# A nanobody against an ArsR-type helix-turn-helix protein

This site posed a mixed chemical problem. Its helices displayed leucine and aromatic side chains, which favor nonpolar cover, while the neighboring loop offered arginines and backbone groups that need polar partners or water. The target was an HTH arsR-type domain-containing protein from Peptococcaceae, and the binder was a 121-residue nanobody.

Target: MEELADIFKALSNPHRLSIFQELLHREGFRVREGHSCCGRHDGRCCVGELGRVVDLAPSTISHHIKELKNAGLINIDKQGSFLYCTVNWDIWQKVVDFFGQ

Starting nanobody: QVQLVESGGGLVQAGGSLRLSCAASGYSVSDLNMGWFRQAPGKEREGVAAMLLRGGLILYADSVKGRFTISRDKGKNTVYLQMDSLKPEDTATYYCAAADGSSSYIEYDQWGQGTQVTVSS

Structure prediction before any mutation:
Amino acid sequence: MEELADIFKALSNPHRLSIFQELLHREGFRVREGHSCCGRHDGRCCVGELGRVVDLAPSTISHHIKELKNAGLINIDKQGSFLYCTVNWDIWQKVVDFFGQ
Amino acid sequence: QVQLVESGGGLVQAGGSLRLSCAASGYSVSDLNMGWFRQAPGKEREGVAAMLLRGGLILYADSVKGRFTISRDKGKNTVYLQMDSLKPEDTATYYCAAADGSSSYIEYDQWGQGTQVTVSS
Repeated sequence: MEELADIFKALSNPHRLSIFQELLHREGFRVREGHSCCGRHDGRCCVGELGRVVDLAPSTISHHIKELKNAGLINIDKQGSFLYCTVNWDIWQKVVDFFGQ
Repeated sequence: QVQLVESGGGLVQAGGSLRLSCAASGYSVSDLNMGWFRQAPGKEREGVAAMLLRGGLILYADSVKGRFTISRDKGKNTVYLQMDSLKPEDTATYYCAAADGSSSYIEYDQWGQGTQVTVSS
């Protein structure tokens, strides 16, 4: 229950909702030969591209990414000069399970 | 291998409705991540709606939210796309696609041949 409260607190911001929804859409509609994102073709979204898509300044997007990571909703992976975000599906599953009670 | 066959496309006036069907064989639609994609001439293929196994999640492109509904009929092993309040910009070839029920990586790699939807004003 405490873990779920932290998740909901992280998602209680319109920017963080938009960021998380964008990540869900990218992973939910991934195709093999999709366009690259910051040099990747596997559908992962780098922080820079994410900021452009949701129309947020770099410092603002970085703050929200940190909040989502701290709540466990996303994973961050550094490759070269880029930070990549992915959905933590195990954590999201806990949210889905809570509402299916 | 899953085999996917789309039907239900056609010509419709703006504001009208169509229902697309995607009949699957080889695997149950309940065991797959199922999606609808579309591609207009000169444009990139885009995701329209998806019904994901993991997380019990249904996704829609922002441009179709409130107008399109994805659903399934397990008995007929078929996935549907109900398209209401159609606009000329919805004109495209619509594709049904499937991905296996991967726990952390969804990639649509099984495709139907597509069905044409044309919306006239």

Every structure, gain, loss and tie described here was computed, not measured. Numbering runs sequentially along each chain rather than by an antibody scheme. Each trial mutated the best nanobody so far, the incumbent, and was compared with it.

## Trial 1: L57->V and I106->V

In CDR2, L57 rested on target W89, while CDR3's I106 made a backbone hydrogen bond to target R30. The variant's predicted binding paralleled the incumbent's, so neither mutation was kept. V57 only grazed target W92 and V96, and V106 retained the bond, which plausibly did not need the longer side chain.

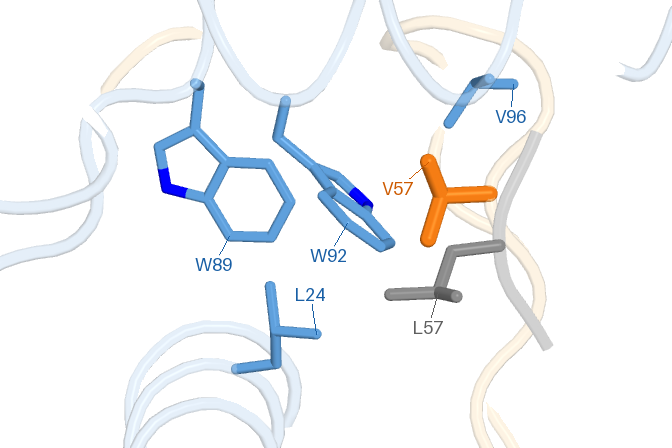
L57->V near target L24, W89, W92 and V96, with the old side chain gray, the new one orange and target residues blue. Dashes in these pictures mark polar contacts in a single prediction; the text goes by what most predictions agree on, which may be fewer bonds.

## Trial 2: S104->A and Y105->E

Both positions lay in CDR3, where S104 brushed target W89 and Y105 lay against target R30. I'd call the pair neutral for predicted binding, and the incumbent stayed. A104 had no stable contact, while E105 formed salt bridges with target R30 and R44. Exposed ion pairs may barely repay the cost of displacing water.

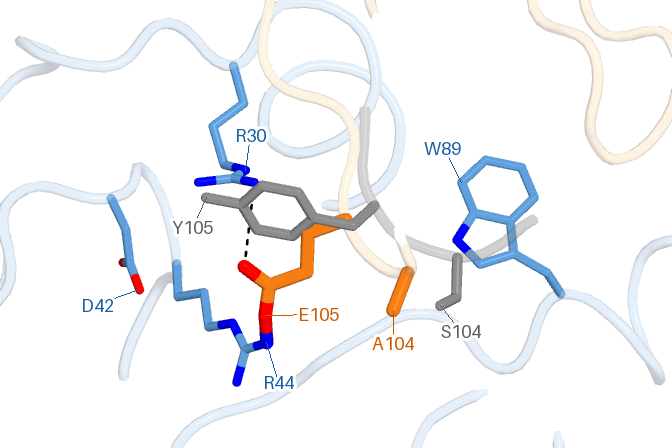
Y105->E and S104->A with target R30, D42, R44 and W89.

## Trial 3: Y105->F and D109->E

Binder Y105 leaned on target R30, and CDR3's D109 paired with target R32. In the model, the variant looked neither better nor worse, and it was set aside. F105 kept its contact, suggesting the hydroxyl was dispensable. E109 lost the salt bridge, perhaps offset by binder E107 gaining contact with R30.

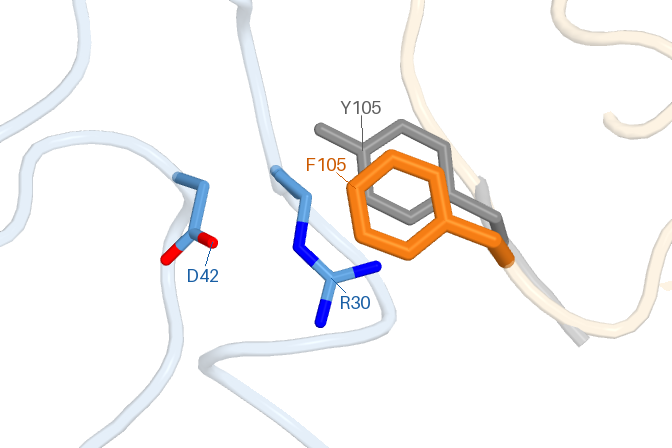
Y105->F beside target R30 and D42.

## Trial 4: L59->R and S103->W

CDR2's L59 nestled against target L24, G28 and F29, whereas CDR3's S103 just reached target W89. Predicted binding fell far below the incumbent's, and the variant was rejected. No reliable binding arrangement emerged. A charge on that nonpolar patch could be costly, though the bulky tryptophan might equally have been responsible.

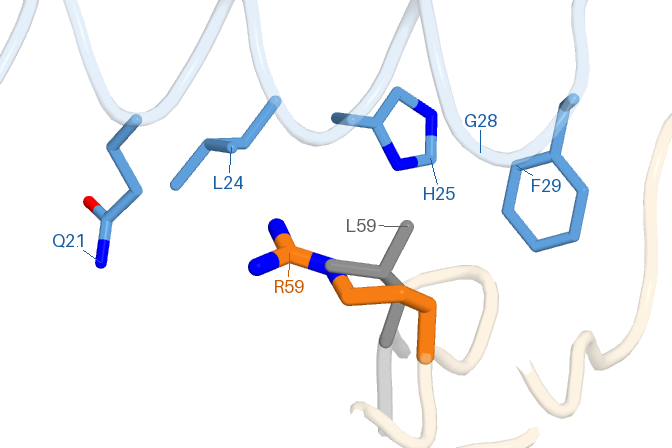
L59->R with target Q21, L24, H25, G28 and F29.

## Trial 5: R54->D and G56->F

In CDR2, R54 touched target W89 and formed a salt bridge with target D90, while G56 had no lasting contact. I'd call this pair neutral for modelled binding, and it was not adopted. D54 disengaged, F56 reached target V96, and binder I106 met W89. The new nonpolar contacts may have balanced the arginine's loss.

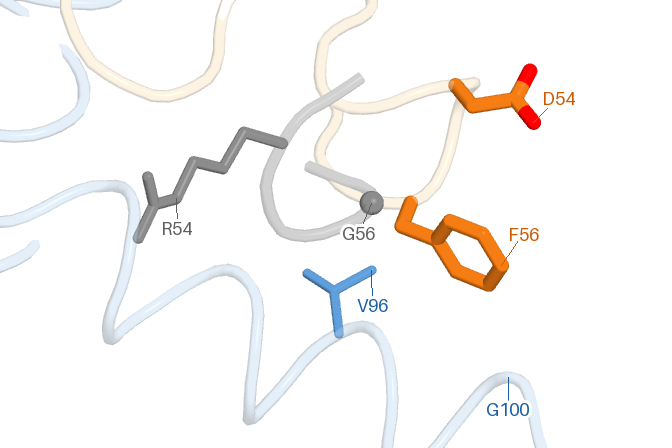
R54->D and G56->F with target V96 and G100, the old binder overlaid on the new pose.

## Trial 6: A50->S and L57->I

These CDR2 residues touched separate aromatics, A50 meeting target F29 and L57 meeting target W89. The variant looked like a better binder in the prediction and became the incumbent.

S50 stayed against F29 and hydrogen-bonded to the target's G28 backbone, a bond that binder Y108 gave up. I57 spread across target W89, W92 and V96. Binder I106 also reached W89, and binder Y108 gained a backbone bond to target R32. A small polar group at the backbone and broader nonpolar cover could both have helped, but their effects were not separated.

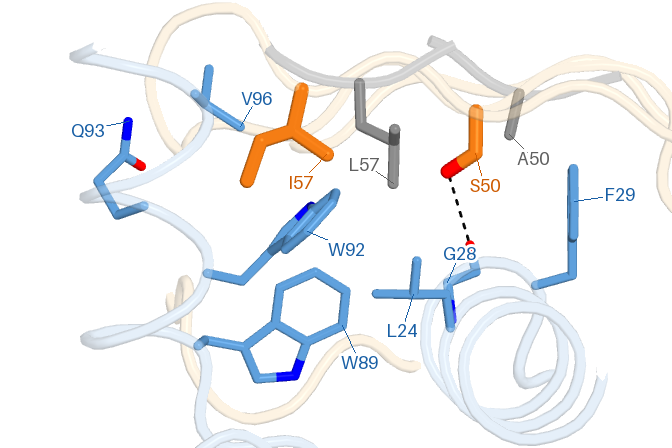
L57->I and A50->S with target L24, G28, F29, W89, W92 and V96.

## Trial 7: R54->E and E107->K

Binder R54 still engaged target W89 and D90, and CDR3's E107 now formed a salt bridge with target R32. The variant's computed binding underperformed the incumbent's, so it was dropped. E54 had no settled partner, and K107 paired with target E33 instead. Binder Y108 lost its backbone bond to R32, and framework E44 its bond to target H35. Since an acid at 54 had been tolerated alongside F56, either the missing phenylalanine or the lysine could explain the difference.

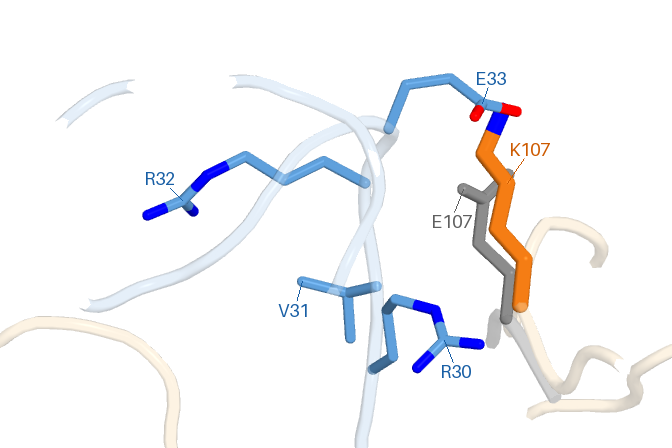
E107->K with target R30, V31, R32 and E33.

## Trial 8: G55->D and I106->L

CDR2's G55 hydrogen-bonded through its backbone to target Q93. Binder I106 bonded to target R30 and touched target W89. I'd call the pair a loser for predicted binding, and it went no further. D55 touched Q93 without the bond, while L106 kept its R30 bond but left W89 for target E27 and G28. Either loss could have mattered.

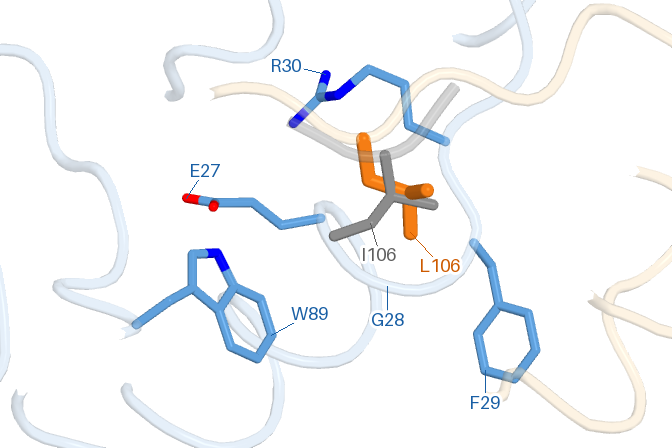
I106->L with target E27, G28, F29, R30 and W89.

## Trial 9: S104->A and Y105->K

Binder S104 skimmed target W89, and Y105 rested on target R30. The modelled variant looked like a worse binder, and the incumbent remained. A104 again made no stable contact, while K105 brought positive charge close to R30. Repulsion seemed likely, because the same alanine had been tolerated with glutamate at 105, although in an earlier background.

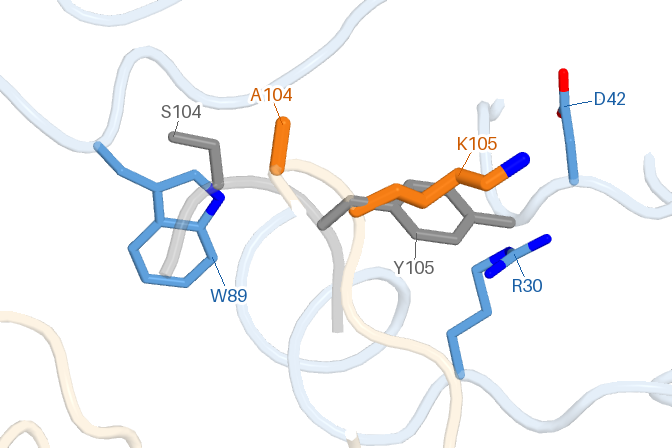
Y105->K and S104->A with target R30, D42 and W89.

## Trial 10: S50->L and I106->E

Binder S50 bonded to the target's G28 backbone beside F29, and I106 linked target R30 and W89. The variant's predicted binding lagged far behind the incumbent's, and it was discarded. The complex could not be modelled with confidence. Leucine may have crowded a tight space while removing a hydroxyl, and glutamate may have suited the tryptophan surface poorly.

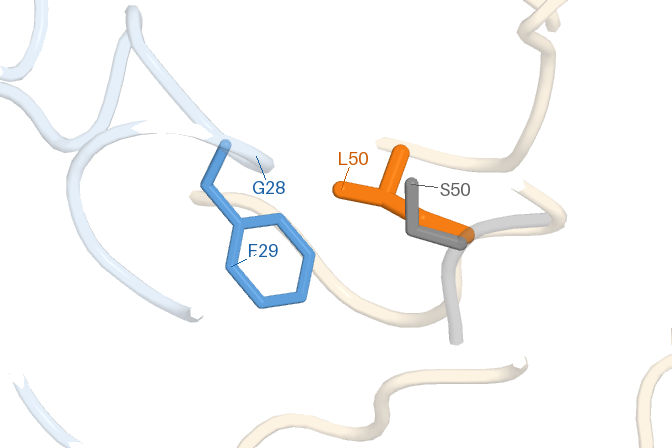
S50->L beside target G28 and F29.

## Trial 11: E107->Q and Y108->L

In CDR3, E107 paired with target R32, while Y108 lay on target F29 and joined its backbone to those of target R30 and R32. I'd call these mutations a heavy loser for predicted binding, and neither was retained. With no dependable structure, the cause was uncertain, but the pair removed both a complementary charge and an aromatic ring.

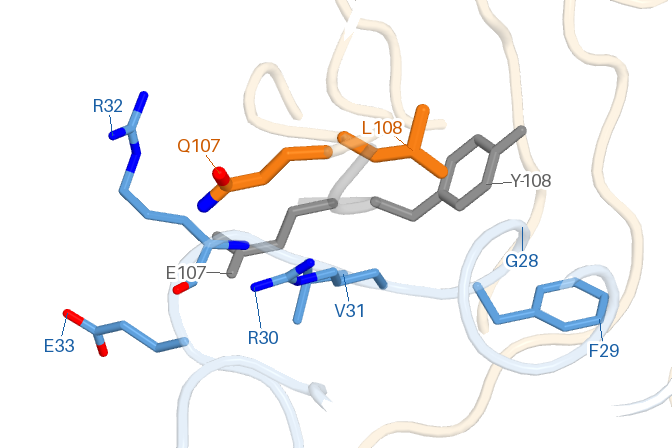
Y108->L and E107->Q with target F29, R30, V31 and R32.

## Trial 12: G55->W and I57->L

Binder G55 offered only a backbone bond to target Q93, while I57 covered target W89, W92 and V96. The computed variant looked like a better binder and took over as incumbent.

W55 lay against target W89, W92 and Q93, with a backbone hydrogen bond to W92. L57 touched target L24, W89 and W92. Binder L52 lost its hold on W89, and binder Y108 its backbone bond to target R32. The large indole probably buried aromatic surface that glycine left open, though leucine's return may have contributed.

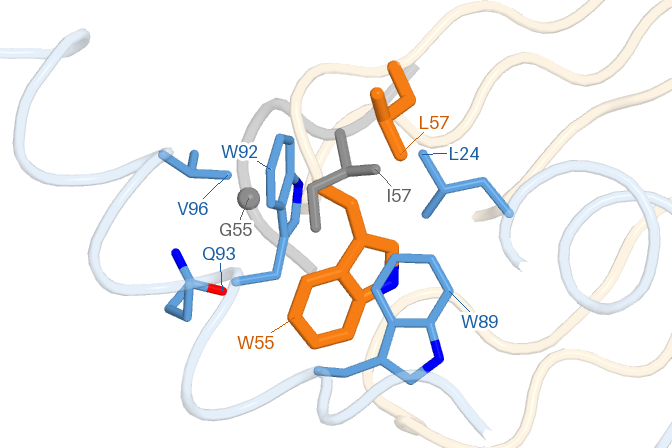
I57->L and G55->W with target L24, W89, W92, Q93 and V96.

## Trial 13: S50->A and Y108->F

Binder S50 bonded to target G28, Y108 bonded through its backbone to target R30, and both touched target F29. The variant was predicted to underperform the incumbent by a wide margin and was rejected.

Both replacements still touched F29, and the R30 bond survived, but the G28 bond vanished. Binder L57 also left target L24, and binder S104 lost the backbone bond and packing it now had with target W89. Earlier incumbents had bonded to G28 through either Y108 or S50, so removing both hydroxyls may have left that backbone without a partner.

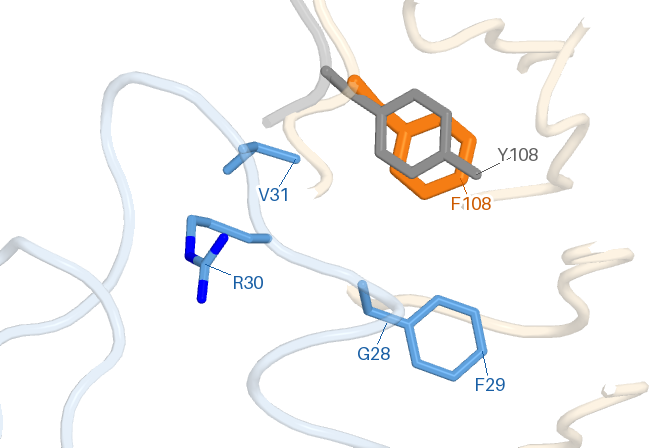
Y108->F with target G28, F29, R30 and V31.

## Trial 14: S50->D and Y108->L

The same binder residues were changed, S50 at target G28 and F29, and Y108 at target F29 and R30. I'd call the combination a severe loser for modelled binding, and the incumbent stood. No trustworthy complex resulted. Charged aspartate would be a poor substitute for serine's hydroxyl in a sheltered spot, and leucine again removed the ring beside F29.

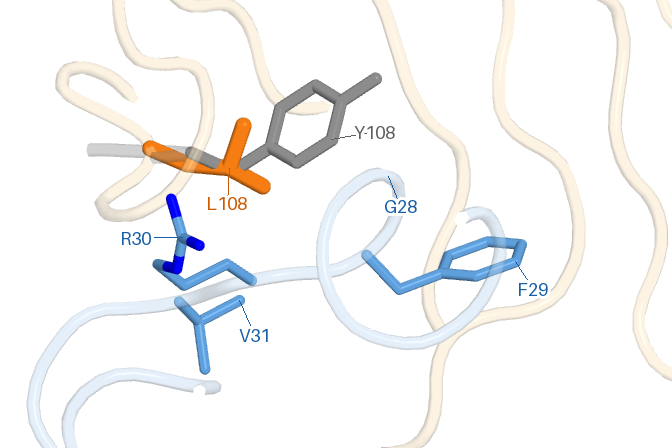
Y108->L with target G28, F29, R30 and V31, the variant overlaid on the earlier design's pose.

## Trial 15: L52->I and Y105->H

CDR2's L52 only grazed target G28 and W89, while CDR3's Y105 lay against target R30. The variant looked like a much worse binder in the prediction and was not kept. I52 settled on G28, and H105 scarcely reached R30. Binder W55, L57 and S104 lost interactions with target W92, L24 and W89, respectively. That suggested a wider shift, which the local contacts could not assign to either mutation.

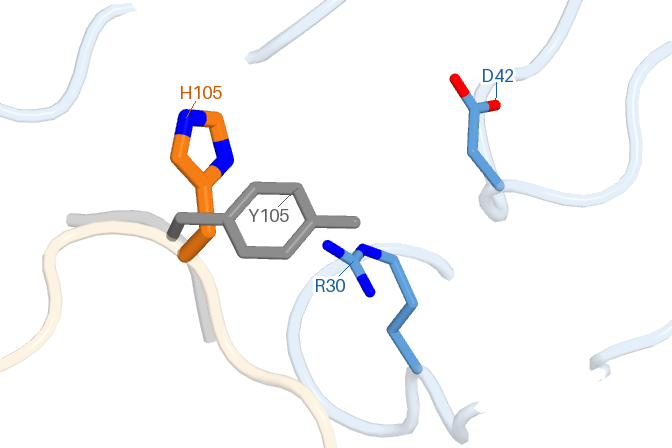
Y105->H beside target R30 and D42.

## Trial 16: W55->G and S102->D

Binder W55 covered target W89, W92 and Q93, while CDR3's S102 had no consistent contact. The variant's expected binding fell short of the incumbent's, so tryptophan stayed. G55 regained its backbone bond to Q93, and binder R54 its salt bridge with target D90, but binder S104 left W89. Because D102 found no steady partner either, the missing indole was the likelier cause.

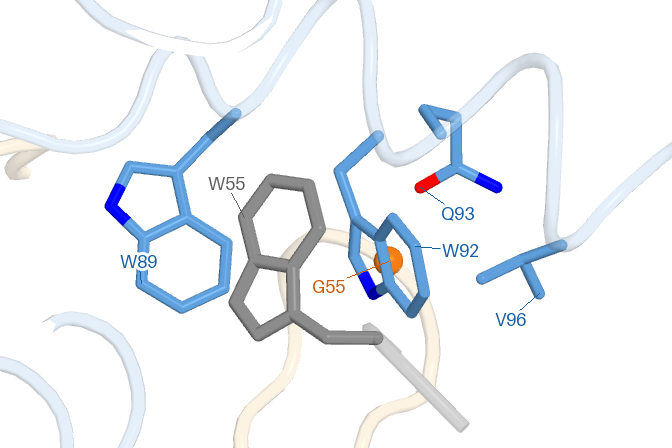
W55->G with target W89, W92, Q93 and V96.

## Trial 17: R54->L and I106->S

Binder R54 now hydrogen-bonded to target Q93, and I106 still engaged target R30 and W89. I'd call this pair a major loser for predicted binding, and it was discarded. Its placement on the target was unreliable. Serine may have removed useful nonpolar bulk, consistent with valine being tolerated at 106, but losing the arginine could also have contributed.

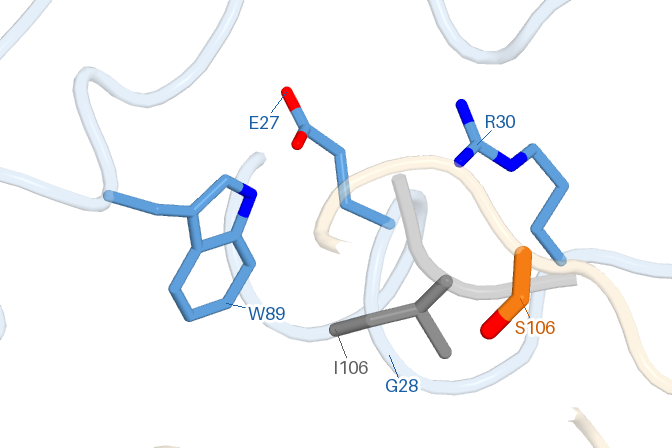
I106->S with target E27, G28, R30 and W89.

## The resulting design and what the target wants

The best design came from trial 12 and differed from the start by A50->S and G55->W, position 57 having returned to leucine. It was predicted to bind better than the starting nanobody, with moderate confidence in the interface.

Final nanobody: QVQLVESGGGLVQAGGSLRLSCAASGYSVSDLNMGWFRQAPGKEREGVASMLLRWGLILYADSVKGRFTISRDKGKNTVYLQMDSLKPEDTATYYCAAADGSSSYIEYDQWGQGTQVTVSS

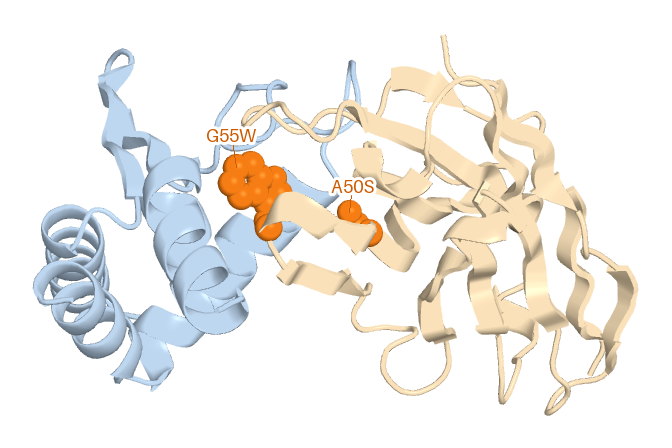
The final complex, with the target pale blue, the binder pale orange and side chains that differ from the start shown as orange spheres.

On the helices, the predictions favored nonpolar cover: binder W55 over target W89 and W92, leucine or isoleucine at 57 beside it, and L59 against target L24, H25 and F29. Near target G28 and F29, they favored a small hydroxyl-bearing residue at binder position 50 and tyrosine at 108.

Along the target's loop, the favored binder made backbone bonds to R30 through I106 and Y108, with isoleucine also reaching target W89. Tyrosine, phenylalanine or glutamate was tolerated at 105. Acidic E107 and D109 faced target R32, while framework F37 and W111 covered target V31.

The predictions argued against positive charge at binder positions 59, 105 and 107, bulk or charge at 50, polar replacements at 106, and removing the hydroxyls at 50 and 108 together. Because every trial paired its mutations, these preferences remained inferences about individual positions.